Mutating a minibinder against a bacterial ABM domain-containing protein

The target is a bacterial ABM domain-containing protein: MAIVVKYDVQGMDASRYDEIIRQLAAIGQGEPDGRMYHICYGDSERLQVIDVFEDYDRLNAFGQQLLPILQRLGIEVQPEAIEVYNIIEGRAD

The starting minibinder: SEAERERYLLGVSMYQTFYKAVREPGGPERALRELRESAEKYSSETVEKLLNAAENFAKLARRAGDEDLAEFFSSARDILAEILRKQRQ

Backbone model:
Amino acid sequence: MAIVVKYDVQGMDASRYDEIIRQLAAIGQGEPDGRMYHICYGDSERLQVIDVFEDYDRLNAFGQQLLPILQRLGIEVQPEAIEVYNIIEGRAD
Amino acid sequence: SEAERERYLLGVSMYQTFYKAVREPGGPERALRELRESAEKYSSETVEKLLNAAENFAKLARRAGDEDLAEFFSSARDILAEILRKQRQ
Repeated sequence: MAIVVKYDVQGMDASRYDEIIRQLAAIGQGEPDGRMYHICYGDSERLQVIDVFEDYDRLNAFGQQLLPILQRLGIEVQPEAIEVYNIIEGRAD
Repeated sequence: SEAERERYLLGVSMYQTFYKAVREPGGPERALRELRESAEKYSSETVEKLLNAAENFAKLARRAGDEDLAEFFSSARDILAEILRKQRQ
């Protein structure tokens, strides 16, 4: 069962977001196993993230890599995890 | 499942709480005491998942050179292992 994760990030601006992405890529987690979608949205001074993972095992494995990076950058999350009912892909013309 | 959701949220909470506690006077002892008290109420499956997470966090902290955090998660892992063993007797 796929999982939507809404991270509810505190204090994440664009430079911190870009650094998180860079550090994830540096440890081989730029395209983590089982993450179907990564969506970063909002104002550049107050960004939020939604991920979609294929299951909780994959979500937990990624979270263990992500959390140390976030904490070293002074970023806390209060995630909400919601089971996916359906995903419909859009067309790319 | 709801049980898997709760375990995920507990793992996130455990990491963030312990990261802050390791740097506070008396924080490590307090956090480990609270973990023991809370974990004695969890199912063995939840204790086992938290044990595996603590082991992985200890390895990652040691790899990053944060020996205080690594030792702290190793202690957490040992407490969870003790609780799991008692639950399975």

All structures and binding changes here are computed predictions, unconfirmed by measurement.

Problem: What do the binder mutations L9A and Y19R do in helix 1?

Solution: Predicted affinity decreases sharply. Binder Leu9 originally rests on target Pro79, and binder Tyr19 on target Gln71. The variant has no reliable placement, so lost packing is only a possible cause. The starting design remains the baseline.

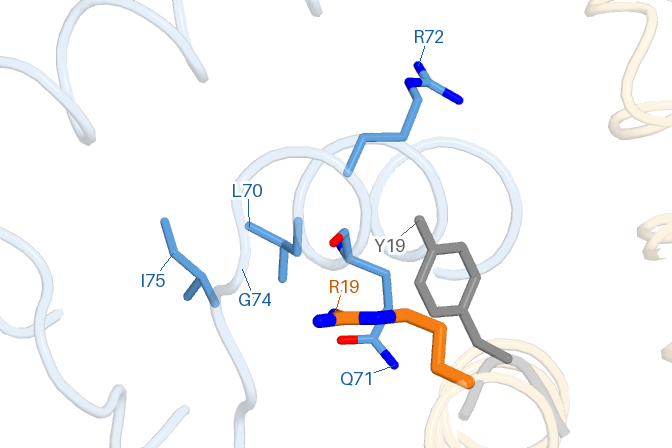
Y19R overlaid on the earlier pose near target Gln71, with the old side chain gray, the new orange and target residues blue. Here and below, any dashes link polar atoms that lie close in one sampled model; a bond that most other predictions lack is treated as absent in the text.

Problem: How do R5F, Y15E and A53M fare together?

Solution: They are predicted to be very damaging, and the binding geometry becomes uncertain. Binder Tyr15 covers target Leu67, Pro68 and Gln71, a largely nonpolar patch that may disfavor glutamate. The other mutations, near target Tyr56 and Gln64, could also contribute.

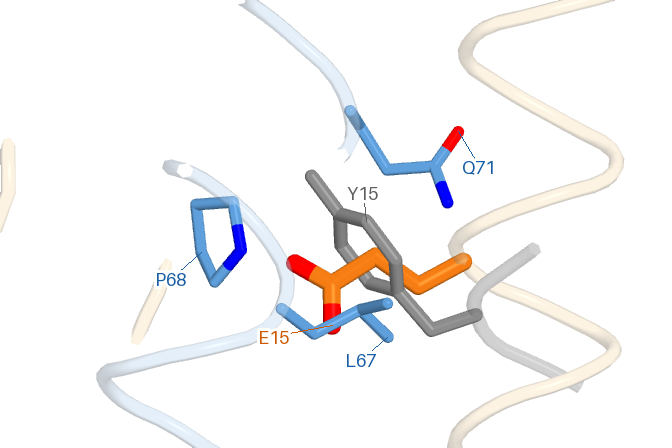
Y15E beside target Leu67, Pro68 and Gln71.

Problem: What follows from Y8F in helix 1 and L51A in helix 3?

Solution: Predicted affinity increases, and both enter the baseline. Binder Phe8 keeps tyrosine's contacts with target Tyr56, Leu59, Pro79 and Ala81 and also reaches Asn60. Shedding the hydroxyl may suit this hydrophobic site. Binder position 51 makes no lasting contact, though an indirect contribution is possible.

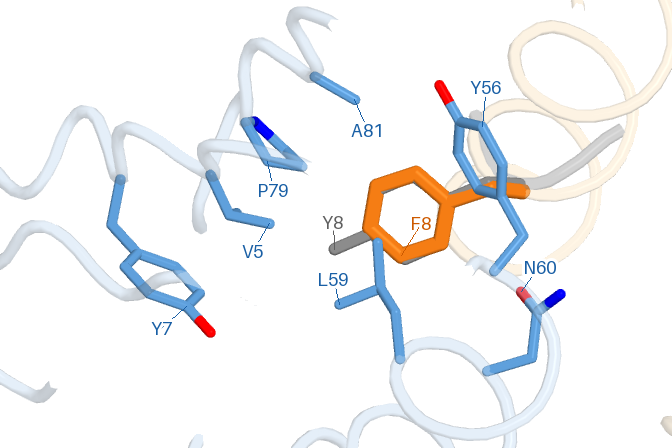
Y8F among target Tyr56, Leu59, Pro79 and Ala81.

Problem: How does this baseline respond to G11Q and E55A?

Solution: The pair is predicted to be advantageous and is carried forward. Where glycine offers no side chain, binder Gln11 hydrogen-bonds to target Gln64 and the Asn60 backbone, packing against both. This plausibly outweighs a lost contact between binder Leu60 and target Gln65. Binder position 55 stays off the interface, but its effect is not isolated.

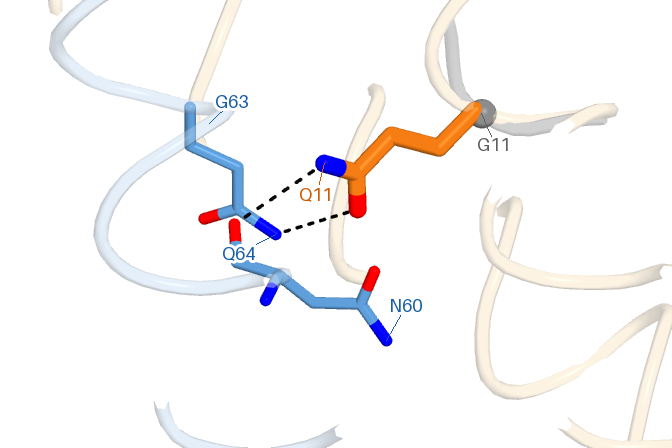
G11Q beside target Asn60 and Gln64.

Problem: What happens with E4F and F57E?

Solution: The variant is predicted to bind far more weakly, with no dependable pose. In the baseline, binder Glu4 meets target Tyr56 and binder Phe57 lies against target Gln64. Added bulk at the first site or lost aromatic surface at the second could be responsible.

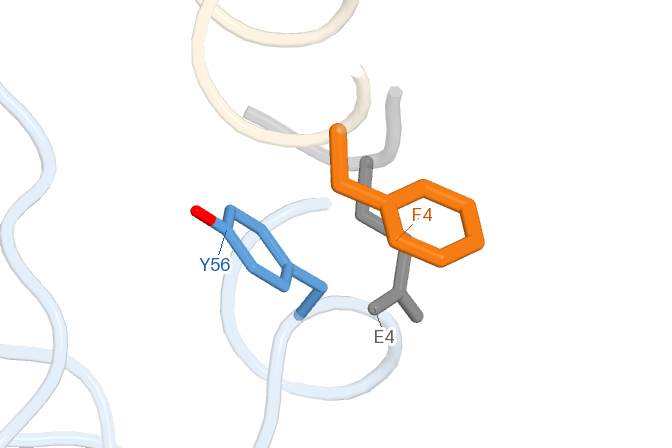
E4F beside target Tyr56.

Problem: Where does a round of R5I, Y15R and K20R lead?

Solution: Predicted affinity decreases greatly, and the complex cannot be modelled confidently. Baseline Arg5 touches target Tyr56 and hydrogen-bonds to the target's Ala81 backbone, a bond isoleucine's side chain cannot make. Charge again replaces binder Tyr15, while K20R preserves the positive charge facing target Glu76.

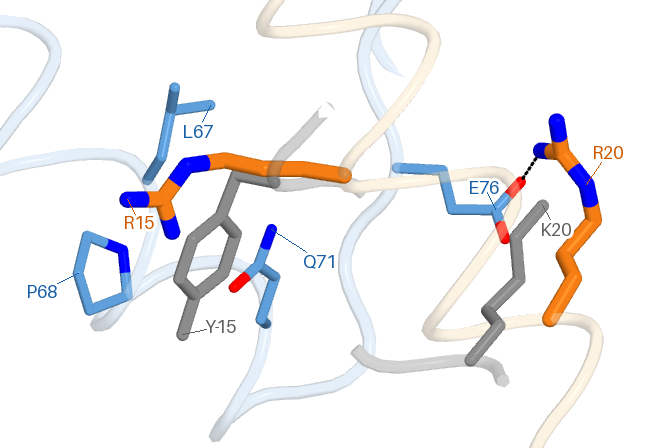
Y15R and K20R near target Leu67, Pro68, Gln71 and Glu76.

Problem: What is the effect of E45D, K49H and R63E in helix 3?

Solution: This design is predicted to bind more tightly and becomes the baseline. Binder Lys49 only grazes target Asp57, whereas histidine settles against target Asn60, perhaps extending the interface. Binder positions 45 and 63 lack stable target contacts, yet may share the credit.

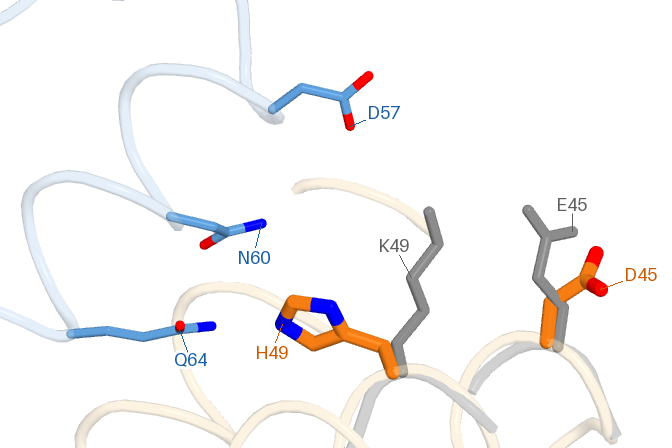
K49H and E45D with target Asp57, Asn60 and Gln64.

Problem: How do F8L and Q11R compare with that baseline?

Solution: They are predicted to be severely damaging. The smaller binder Leu8 keeps target Leu59 and Pro79 but loses Tyr56 and Ala81, and binder Arg5 also leaves target Tyr56. Binder Arg11 still bonds to target Asn60, but the bonds to its backbone and to target Gln64 disappear. Both sites probably suffer.

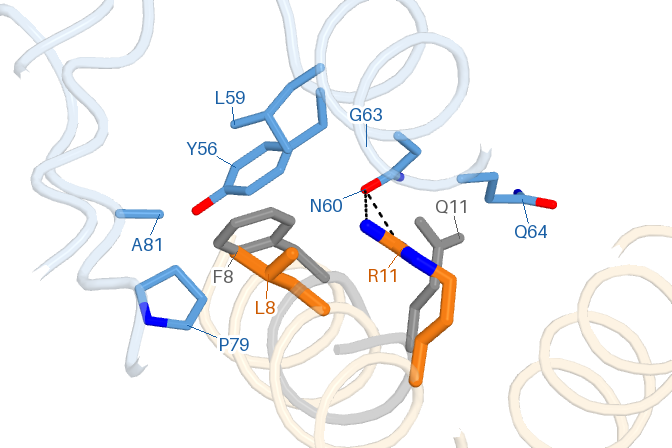
F8L and Q11R among target Tyr56, Leu59, Asn60 and Gln64.

Problem: What about R5Y, F8W and F57R?

Solution: Much weaker binding is predicted, without a trustworthy pose. Tryptophan may be too large for the site holding binder Phe8, but the residues facing target Tyr56 and Gln64 from binder positions 5 and 57 change too.

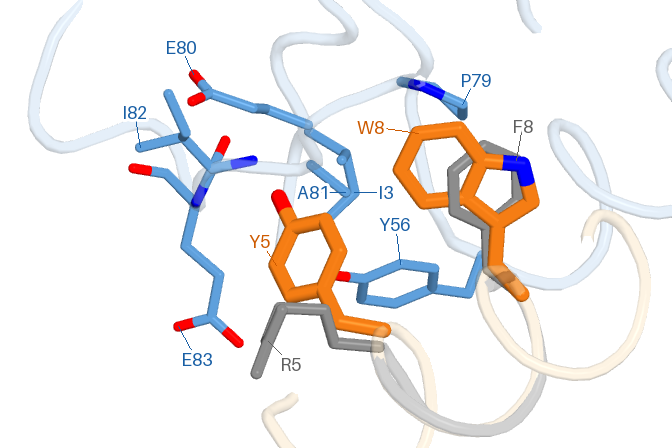
F8W and R5Y overlaid on the earlier pose near target Tyr56, Pro79 and Ala81.

Problem: What results when L9F accompanies Y19R?

Solution: Predicted affinity decreases. Despite its size, binder Phe9 loses leucine's contact with target Pro79, suggesting that shape matters here. Binder Arg19 still meets target Gln71, but binder Gln16 stops packing against target Gln71 and Glu76.

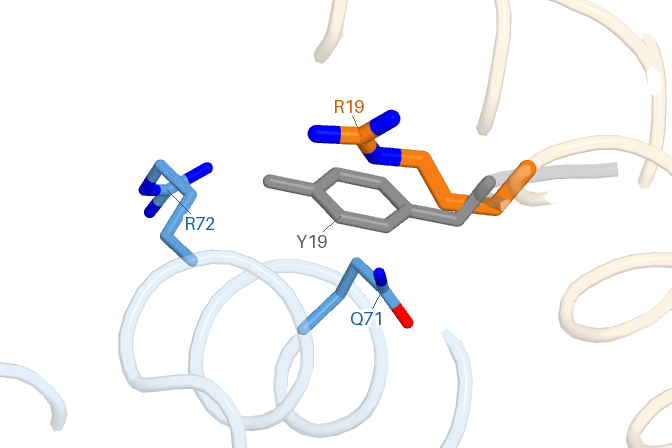
Y19R beside target Gln71 and Arg72.

Problem: How do Q11N and H49Q affect the design?

Solution: It is predicted to bind more weakly. Binder Asn11 loses glutamine's hydrogen bonds, probably because it is one carbon shorter, and binder Gln49 only brushes target Asn60. New packing between binder Asn56 and target Gln64 apparently cannot compensate.

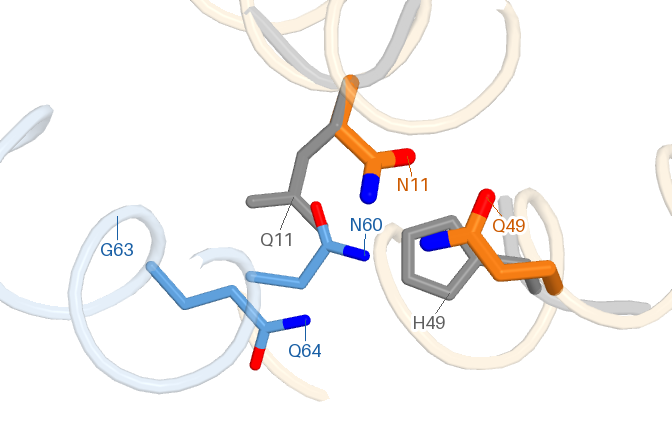
Q11N and H49Q near target Asn60 and Gln64.

Problem: What does a round with R5L and Q11E give?

Solution: Predicted affinity decreases steeply. Binder Glu11 holds target Gln64 but loses Asn60, plausibly because a carboxylate cannot donate a hydrogen bond to the backbone. Binder His49 also leaves target Asn60, binder position 5 trades target Tyr56 for Ala81, and binder Glu4 approaches the like-charged target Asp57.

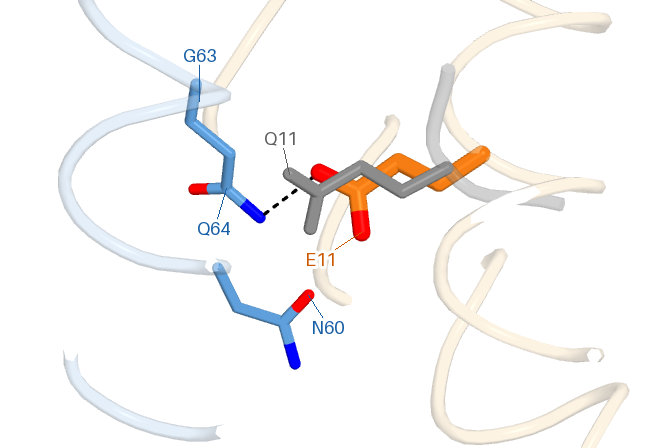
Q11E beside target Asn60 and Gln64.

Problem: How do L9V, Y15K and Q16Y turn out?

Solution: The combination is predicted to be highly damaging, and no convincing arrangement emerges. It alters binder Leu9 against target Pro79, puts charge opposite target Leu67 and Pro68, and replaces binder Gln16, which bonds to the target's Val77 backbone. Any of these could matter.

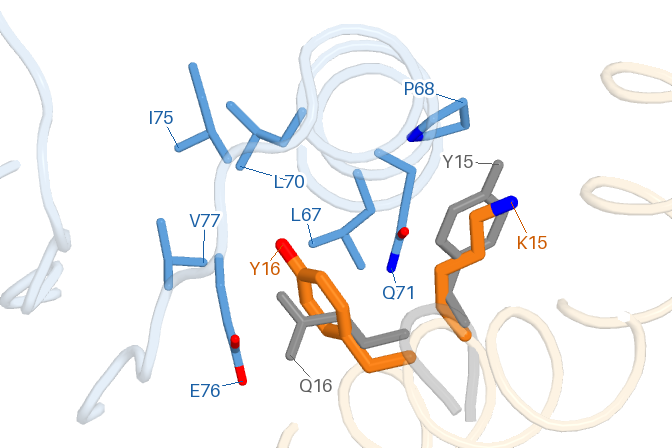
Q16Y and Y15K near target Leu67, Pro68, Gln71 and Val77.

Problem: What comes of E4D and F57W?

Solution: They are predicted to be tolerated, leaving the baseline unchanged. Binder Asp4 still touches target Tyr56. Binder Trp57 keeps an aromatic face on target Gln64 and bonds to its backbone, and binder Ala53 packs there too. These extra contacts bring no evident gain.

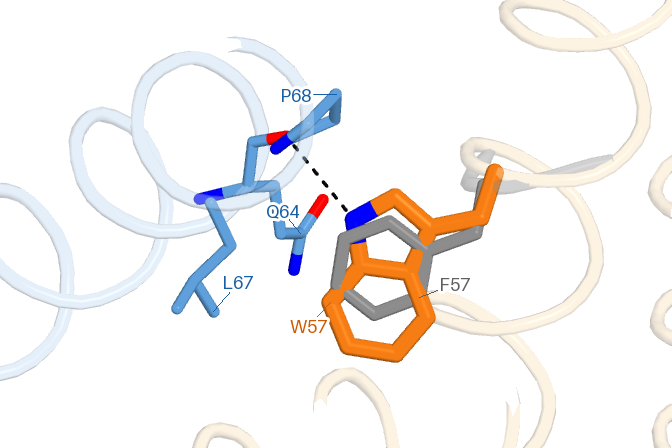
F57W beside target Gln64, Leu67 and Pro68.

Problem: What do V12A and K20R do?

Solution: Predicted affinity stays about level, and neither is kept. Binder Ala12 retains target Leu67 but loses Pro79. Binder Arg20 preserves the salt bridge to target Glu76, although packing there by binder positions 16 and 20 disappears. The charge pair may matter more than that packing.

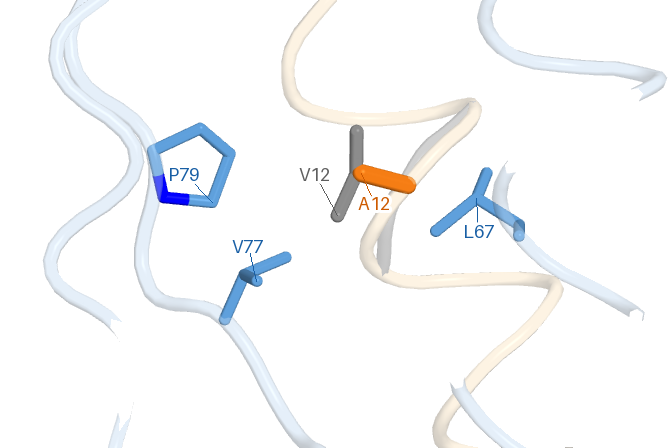
V12A near target Leu67, Val77 and Pro79.

Problem: How does the baseline take Y15F and Q16R?

Solution: Weaker binding is predicted. Binder Phe15 keeps tyrosine's contacts, while binder Arg16 retains the bond to target Val77 but leaves Gln71 and Glu76. Binder Lys20 loses its salt bridge, and binder Leu9 loses target Pro79. These contacts point toward arginine as the cause without proving it.

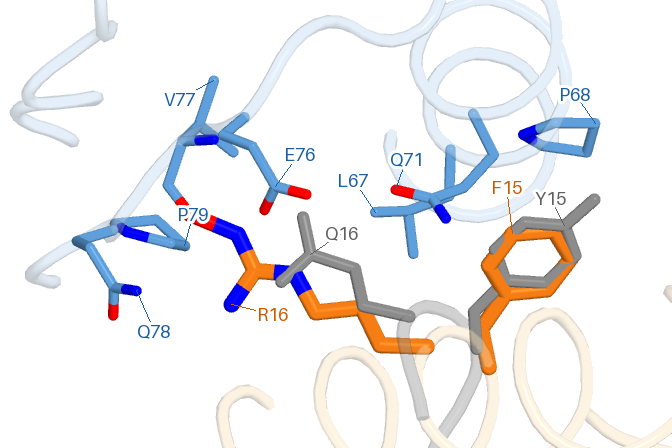
Q16R and Y15F near target Leu67, Gln71, Glu76 and Val77.

The best design carries Y8F, G11Q, E45D, K49H, L51A, E55A and R63E, and is predicted to bind far more tightly than the start: SEAERERFLLQVSMYQTFYKAVREPGGPERALRELRESAEKYSSDTVEHLANAAANFAKLAREAGDEDLAEFFSSARDILAEILRKQRQ

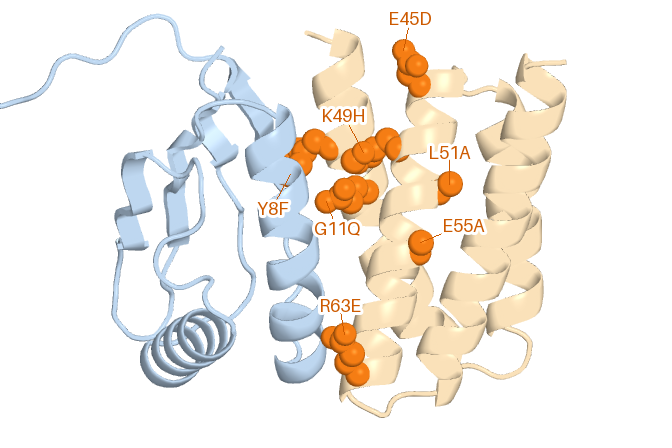
The final complex, with the target pale blue, the binder pale orange and mutated side chains as orange spheres.

The predictions favor an interface led by binder helix 1: phenylalanine at 8 in the hydrophobic site, glutamine at 11 bridging target Asn60 and Gln64, and an aromatic ring at 15 over target Leu67 and Pro68. They also favor keeping binder Arg5, Leu9, Gln16 and Tyr19, with a positive residue at 20 for target Glu76. In helix 3, binder His49 and an aromatic residue at 57 add packing against target Asn60 and Gln64.

The predictions disfavor designs with charge at binder positions 15 or 57, leucine or tryptophan at 8, or a shorter or charged residue at 11. Because every round combines mutations, these preferences for single positions remain inferences.